Target, small ribosomal subunit protein bS6 (possibly a single domain of it): MTKYEIMFILSTHLTDEEKKESVAKVEDILAKAGAQEISTEIMGERKLAYPIKKKENGYYVLTNFVIDGTKLIDVETKLNITESLLKYMIVKNEK

Starting binder, a 114-residue nanobody: QVQLQESGGGLVQAGGSLRLSCAASGSISNVDYMGWYRQAPGKQREFVAISFFGVDFYAGSVKGRFTISRDNAKNTVYLQMNSLEPEDTAVYYCNVYDPPDQYWGQGTQVTVSA

Modelled complex:
């Protein structure tokens, strides 16, 4: 079990409720893959350095979790089909 | 395959400044995620600064004092550290993520004396 971070960007066109649902969706994907110690911090809305899918702004979220690294492929597969995510990046918190 | 090498660490008095550099062996112009992390003795590695899609985020303990930046022409990521405090003493690591690959440097020691 290794510590990871995911930073993800949601469309600011989402309502507050849709943003909460999207965060809950990401957390559920992690939990169903066996992730533990899931902790989410809202980083907030920011203007993007360049447009993503024609969006000029993004809503940034950071989630920490611990997971068996062999499960990350399953997580990424589900995240890639999650329409509310503009972008995400999963980073291992150790070498 | 990218290799990262940190430099610029050292011993500095409290209130001083240091600029850390992270030289990459390949182009980082298309890299959308980079960061600086640190690890103090007996503690877990913690995030210091992250740049994701050109937006910068900082740990609360360093906000307003540290600045992450990059120079794509030099394939280098920087961390400008101002108003250093003894609590900033740690090994500082550069991180670059060029999916699916994640790269870490070897680390550079920063020691802040009272």
């Amino acid at each position: 079990m290794t510590k990871y971070e995911i930073m993800f960007i949601l469309s600011t066109h989402l309502t507050d409720e849709e943003k909460k649902e999207s965060v809950a969706k990401v957390e559920d994907i992690l939990a169903k893959a066996g992730a533990q110690e899931i902790s989410t911090e809202i980083m907030g809305e920011r203007k993007l350095a360049y447009p993503i899918k024609k969006k000029e702004n993004g809503y940034y979220v950071l989630t920490n979790f611990v997971i068996d690294g062999t499960k990350l492929i399953d997580v990424e597969t589900k995240l890639n089909i999650t329409e509310s995510l503009l972008k995400y990046m999963i980073v291992k918190n150790e070498k | 395959q990218v290799q990262l090498q940190e430099s610029g660490g050292g011993l500095v008095q409290a209130g001083g400044s240091l600029r850390l550099s992270c030289a990459a062996s390949g182009s980082i112009s298309n890299v959308d995620y980079m960061g600086w992390y640190r690890q103090a003795p007996g503690k877990q590695r913690e995030f210091v600064a992250i740049s994701f899609f050109g937006v910068d985020f900082y740990a609360g303990s360093v906000k307003g004092r540290f600045t992450i930046s990059r120079d794509n022409a030099k394939n280098t990521v920087y961390l400008q550290m101002n108003s250093l405090e003894p609590e900033d003493t740690a090994v500082y690591y550069c991180n670059v993520y060029d999916p699916p690959d994640q790269y870490w440097g070897q680390g550079t020691q920063v020691t802040v004396s009272a």

The site is a face of the target's strands, with hydrophobic M7, I9, Y60, M89 and V91 alongside charged E5, R46 and K87, bordered by a loop carrying A49, Y50 and I52. At the outset, the binder's CDR2 lies over the target's M7 and Y60, its CDR1 reaches Y50 and M89, and its CDR3 runs along M89 to K92. Residues are numbered sequentially along each chain, not by an antibody scheme. All structures and effects on binding described here come from computation, not from measurement. Each trial makes one change to the baseline, the best design so far.

In the first trial, Q102->E in CDR3 is predicted to be severely damaging. The glutamine packs against the target's V91 and K92 and hydrogen-bonds to the backbone of K92, whereas the variant cannot be placed on the target with confidence. Glutamate has a similar shape but adds a charge and cannot donate a hydrogen bond, which may matter this close to the target's backbone.

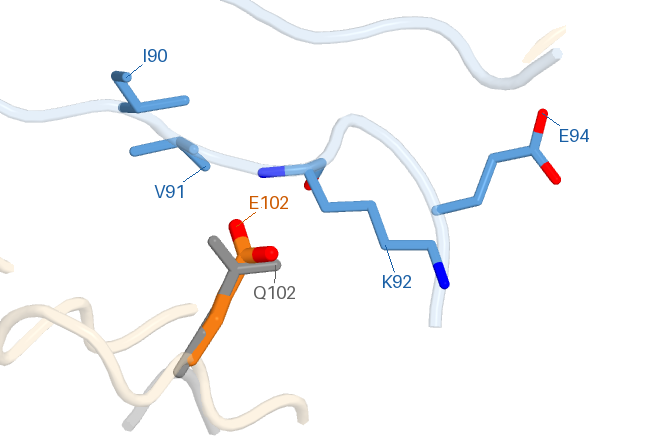
Q102->E laid onto the earlier pose near I90, V91, K92 and E94, with the old side chain gray, the new one orange and target residues blue. Each close-up shows one of several predicted models, with close polar atoms joined by dashes; the description keeps to bonds found in a majority of the models.

F52->L, in CDR2, ranks worse. The phenylalanine touches the target's M7, I9, Y60, Y88 and M89, and its backbone hydrogen-bonds to Y60. With leucine, no reliable pose emerges. Leucine is still hydrophobic, but it probably cannot cover the same surface as a flat aromatic ring.

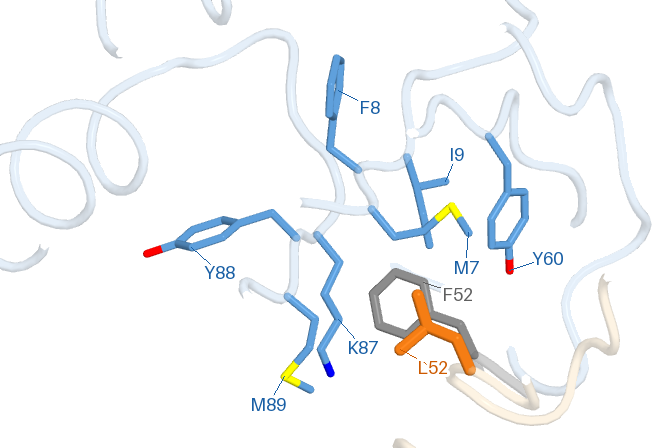
F52->L among the target's M7, I9, Y60, Y88 and M89.

M34->E, in CDR1, is computed to be favorable and becomes the baseline. Neither residue makes steady contact with the target. Elsewhere, the binder's P99, Q102 and W104 stop packing against the target's M89, K92 and K95, respectively. These losses do not explain the gain, which may arise indirectly from how the binder presents its loops.

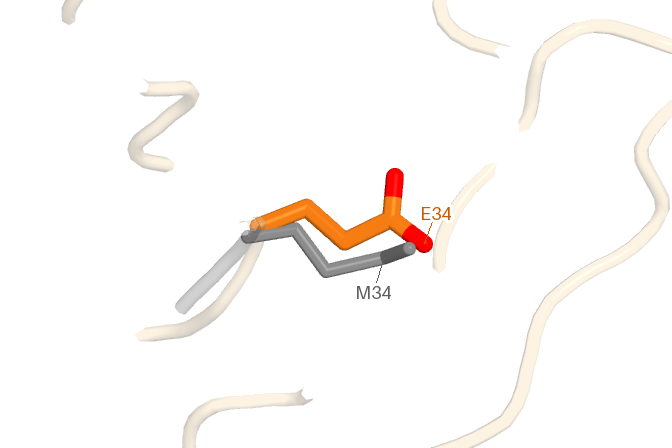
M34->E, with the old binder laid onto the new pose and no target residue close enough to draw.

The next trial, F52->W, is expected to hurt badly. In this baseline the phenylalanine nestles among the target's M7, I9, K87, Y88 and M89 and retains its backbone bond to Y60. Tryptophan leaves the binding pose uncertain. It is aromatic too, so the likely problem is fitting its larger double ring into the same space.

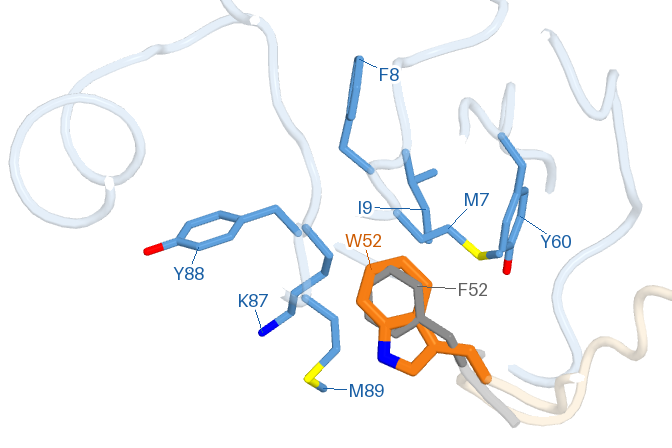
F52->W beside the target's M7, I9, K87, Y88 and M89.

N30->D, in CDR1, is computed to be unfavorable. The asparagine rests against the target's Y50 and hydrogen-bonds to it through its own backbone. Aspartate holds no steady contact, and a new touch between the binder's I50 and the target's M7 does not compensate. Even a bond made by the backbone can depend on the side chain, perhaps because that side chain helps shape the loop.

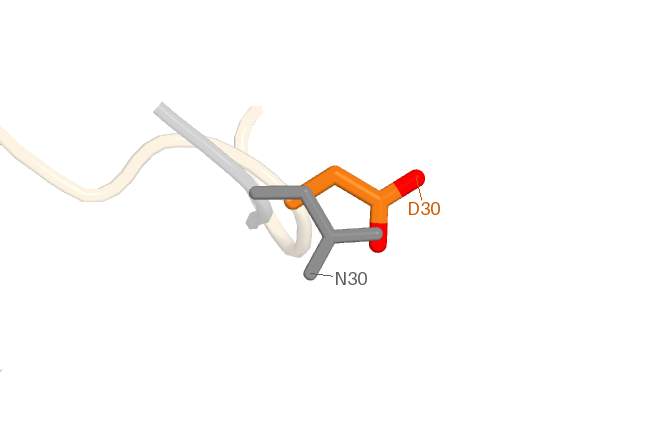
N30->D, with the old binder laid onto the new pose and no target residue within drawing range.

At the same position, N30->I ranks worse than the baseline. Isoleucine also lets go of the target's Y50. In addition, the binder's F52 loses its bond to Y60 and its F53 parts from the target's I52, while its Y37, R45 and Q102 pick up E5, E94 and K92. Since both a charged and a hydrophobic replacement lose Y50, the neutral, polar asparagine seems particularly suited to this spot.

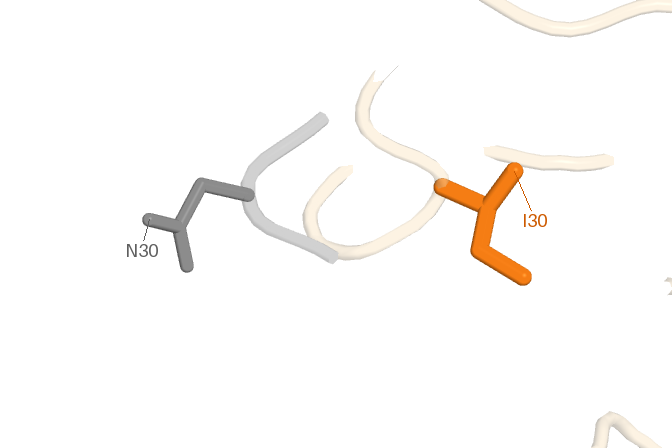
N30->I, with the old binder laid onto the new pose and no target residue near enough to show.

Q102->E, now made alongside M34->E, is predicted to be advantageous and is carried forward. Here neither glutamine nor glutamate touches the target steadily, so contacts do not account for the improvement. They do suggest why the large penalty of the first trial is gone: the glutamine no longer has a bond to the target's K92 to lose. A change is worth testing again once its surroundings have altered.

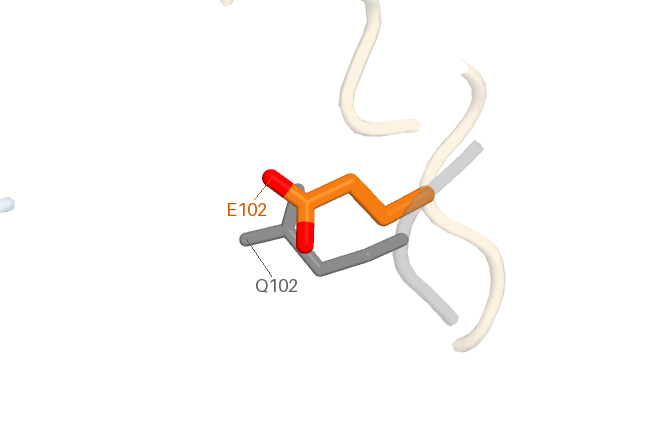
Q102->E, with no target residue close enough to appear.

F52->G ranks far worse. Glycine removes the whole side chain that lies against the target's M7, I9, K87, Y88 and M89, and no dependable pose remains. It could in principle still make the backbone bond to Y60, but it probably leaves a hollow in the interface and makes CDR2 more flexible.

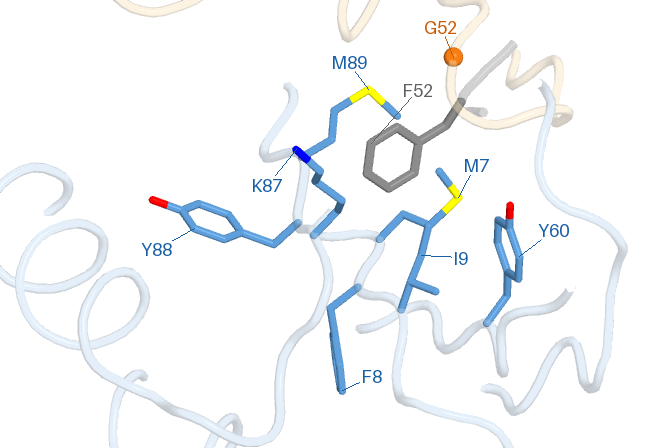
F52->G with the target's M7, I9, Y60, K87 and M89.

D32->E, in CDR1, is expected to help, and it joins the baseline. Both acids pack against the target's K87 and form a salt bridge with it. The partner is unchanged, so the benefit may lie in geometry: one more methylene could let the carboxylate reach the lysine with less strain.

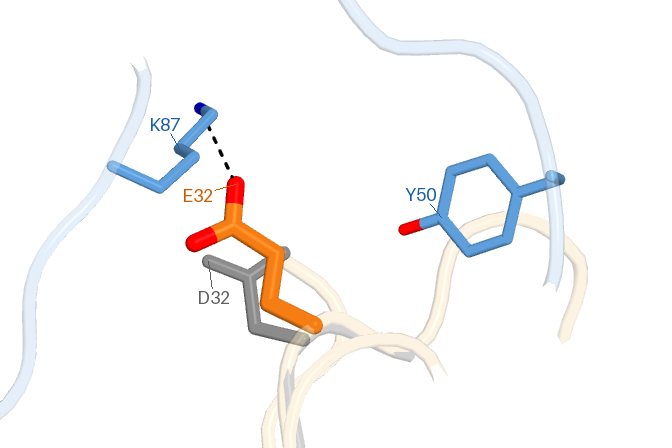
D32->E near the target's Y50 and K87.

I50->R, in CDR2, is predicted to be damaging. The isoleucine packs against the target's M89. Arginine instead forms a salt bridge with the target's E5, and the binder adopts a different pose. The new charge pair apparently does not repay the loss of the earlier arrangement.

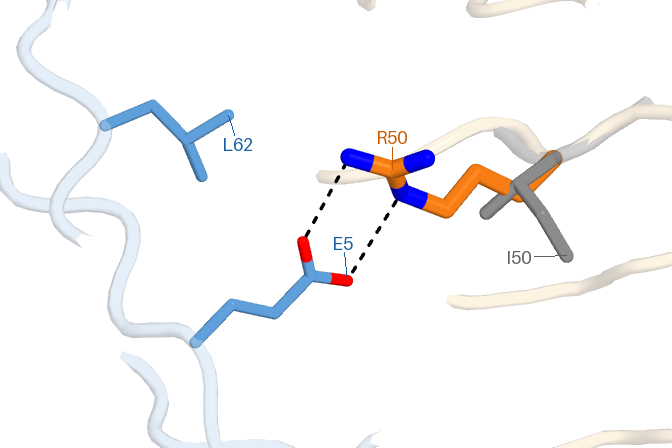
I50->R near the target's E5 and L62, with the old binder laid onto the new pose.

I50->F is computed to be unfavorable. The ring keeps the contact with the target's M89 and adds V91, but the binder's F57 loses touch with the target's L62. Extra bulk here may disturb the packing nearby, so a contact gained at the changed residue can cost one elsewhere.

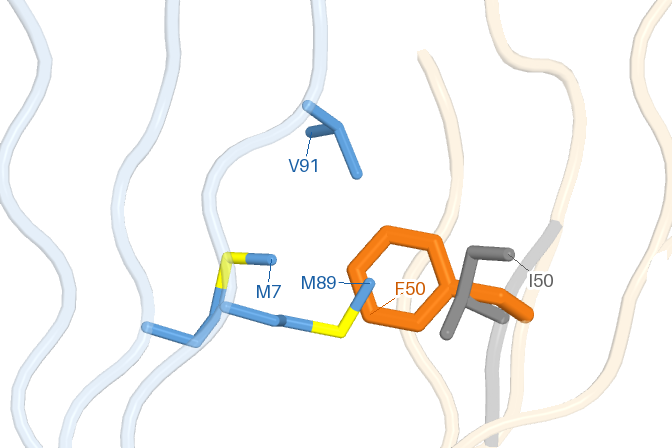
I50->F beside the target's M7, M89 and V91.

For G54->S, in CDR2, the predicted effect is strongly damaging. Glycine only grazes the target's A49. Serine packs against it, but the backbone of the binder's V31 loses its hydrogen bond to the target's Y50. Even a small side chain may push the binder away from this target loop, or disfavor a turn that glycine makes easily.

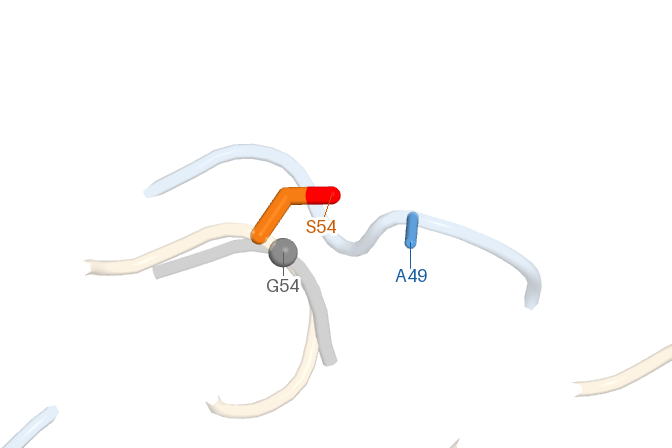
G54->S next to the target's A49.

F52->I is computed to be highly unfavorable. The baseline's ring fits against the target's M7, I9, K87, Y88 and M89, while the branched isoleucine yields no trustworthy pose. Together with the leucine, tryptophan and glycine variants, this suggests that the position needs both the size and the flat shape of phenylalanine.

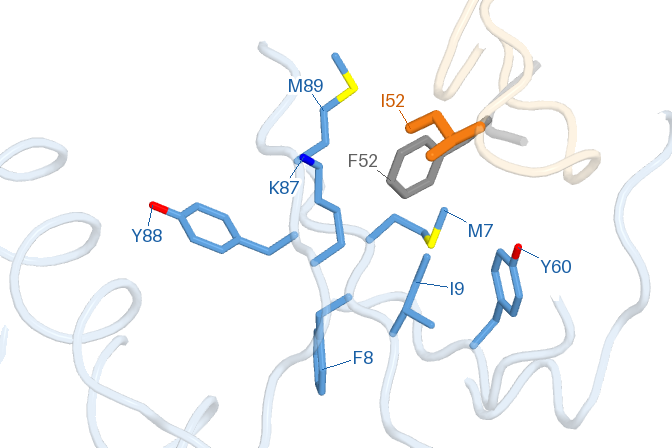
F52->I among the target's M7, I9, K87, Y88 and M89.

I50->T is predicted to be tolerated, ranking about level with the baseline, which keeps its isoleucine. Threonine maintains the contact with the target's M89 and also touches M7. Like isoleucine, it is compact and branches close to the backbone. Set against arginine and phenylalanine, it suggests that modest size matters more here than a purely hydrophobic side chain.

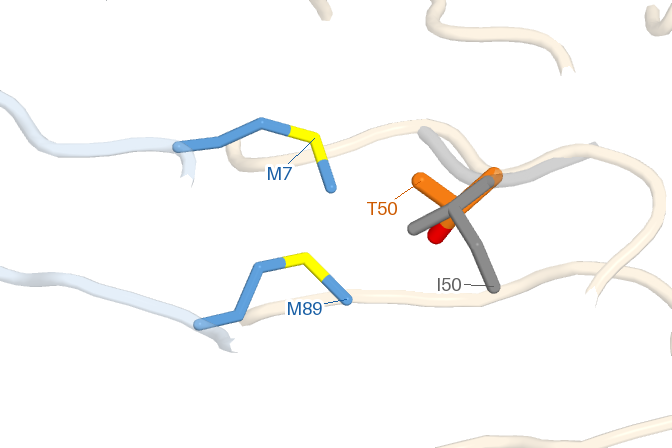
I50->T with the target's M7 and M89.

F53->A, in CDR2, is expected to hurt greatly. The phenylalanine packs against the target's I9, Y50, I52 and K87, while its backbone hydrogen-bonds to Y60 and to the backbone of A49. Alanine merely brushes this area, and the pose shifts. The binder's N30 and V31 lose the target's Y50, although its Y33 gains V91 and its Y37 gains E5. The ring probably anchors the binder against the target's loop, holding CDR1 in place as well.

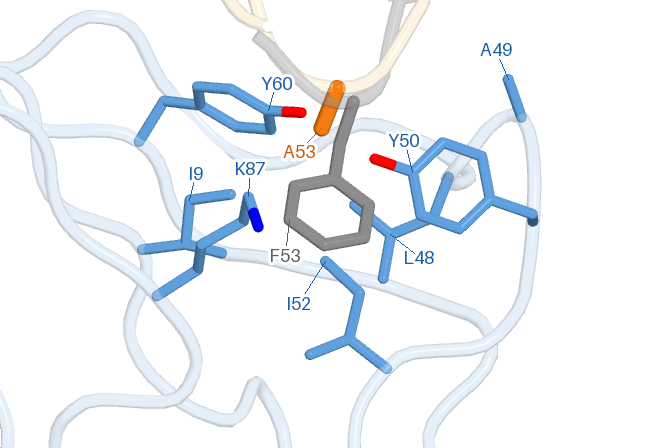
F53->A near the target's I9, A49, Y50, I52, Y60 and K87.

F57->V, in CDR2, ranks worse. The phenylalanine spans the target's M7, M43, Y60 and L62, of which valine reaches only M7. The shorter side chain likely leaves much of this hydrophobic patch uncovered.

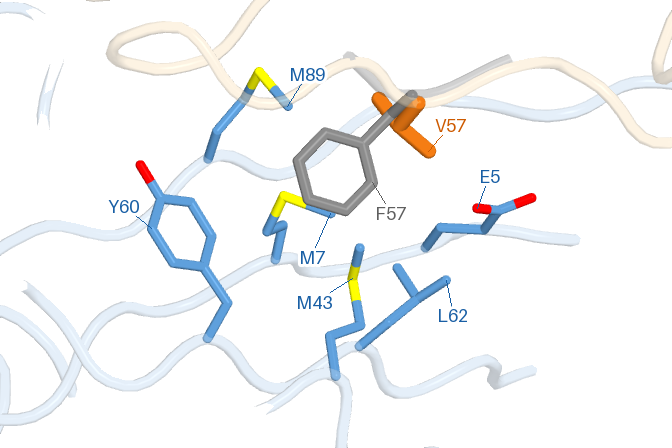
F57->V beside the target's M7, M43, Y60 and L62.

V55->I, in CDR2, is computed to be unfavorable. Both residues pack against the target's R46 and Y60, so the contacts offer no clear explanation. The extra carbon may simply crowd a space that valine already fills.

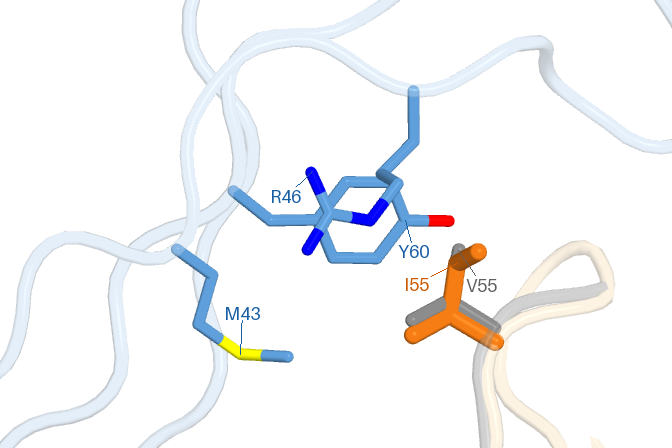
V55->I near the target's M43, R46 and Y60.

The best design overall carries D32->E, M34->E and Q102->E. It ranks far better than the starting binder, and its predicted interface is moderately confident.

Its sequence is: QVQLQESGGGLVQAGGSLRLSCAASGSISNVEYEGWYRQAPGKQREFVAISFFGVDFYAGSVKGRFTISRDNAKNTVYLQMNSLEPEDTAVYYCNVYDPPDEYWGQGTQVTVSA

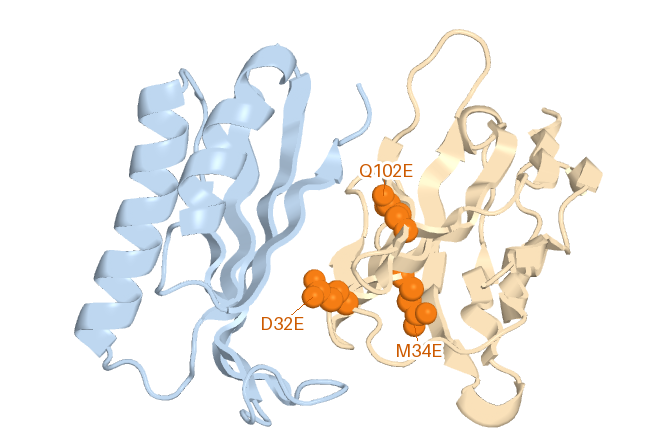
The final complex, with the target pale blue, the binder pale orange and the side chains that differ from the start shown as orange spheres.

Against this target, the predictions favor an interface carried by three CDR2 phenylalanines. The binder's F52 sits among the target's M7, I9 and M89, its F53 lies against Y50 and I52, and its F57 covers M43, Y60 and L62. Around them, the binder does best with compact side chains: isoleucine or threonine at 50, glycine at 54 and valine at 55. In CDR1, the predictions favor asparagine at 30, with the backbones of N30 and V31 bonding to the target's Y50, and glutamate at 32 to pair with the target's K87.

The binder's framework residues Q44, E46 and F47 also meet the target around V91, K92 and E94 in the final model, though no trial tests them, and CDR3 makes no steady contact. Glutamates at binder positions 34 and 102 are favored for reasons the contacts do not reveal, the latter only with E34 already present. The predictions argue against shrinking any of the three rings, enlarging F52, adding bulk at 50, 54 or 55, or giving up the hold on the target's Y50 for new contacts elsewhere.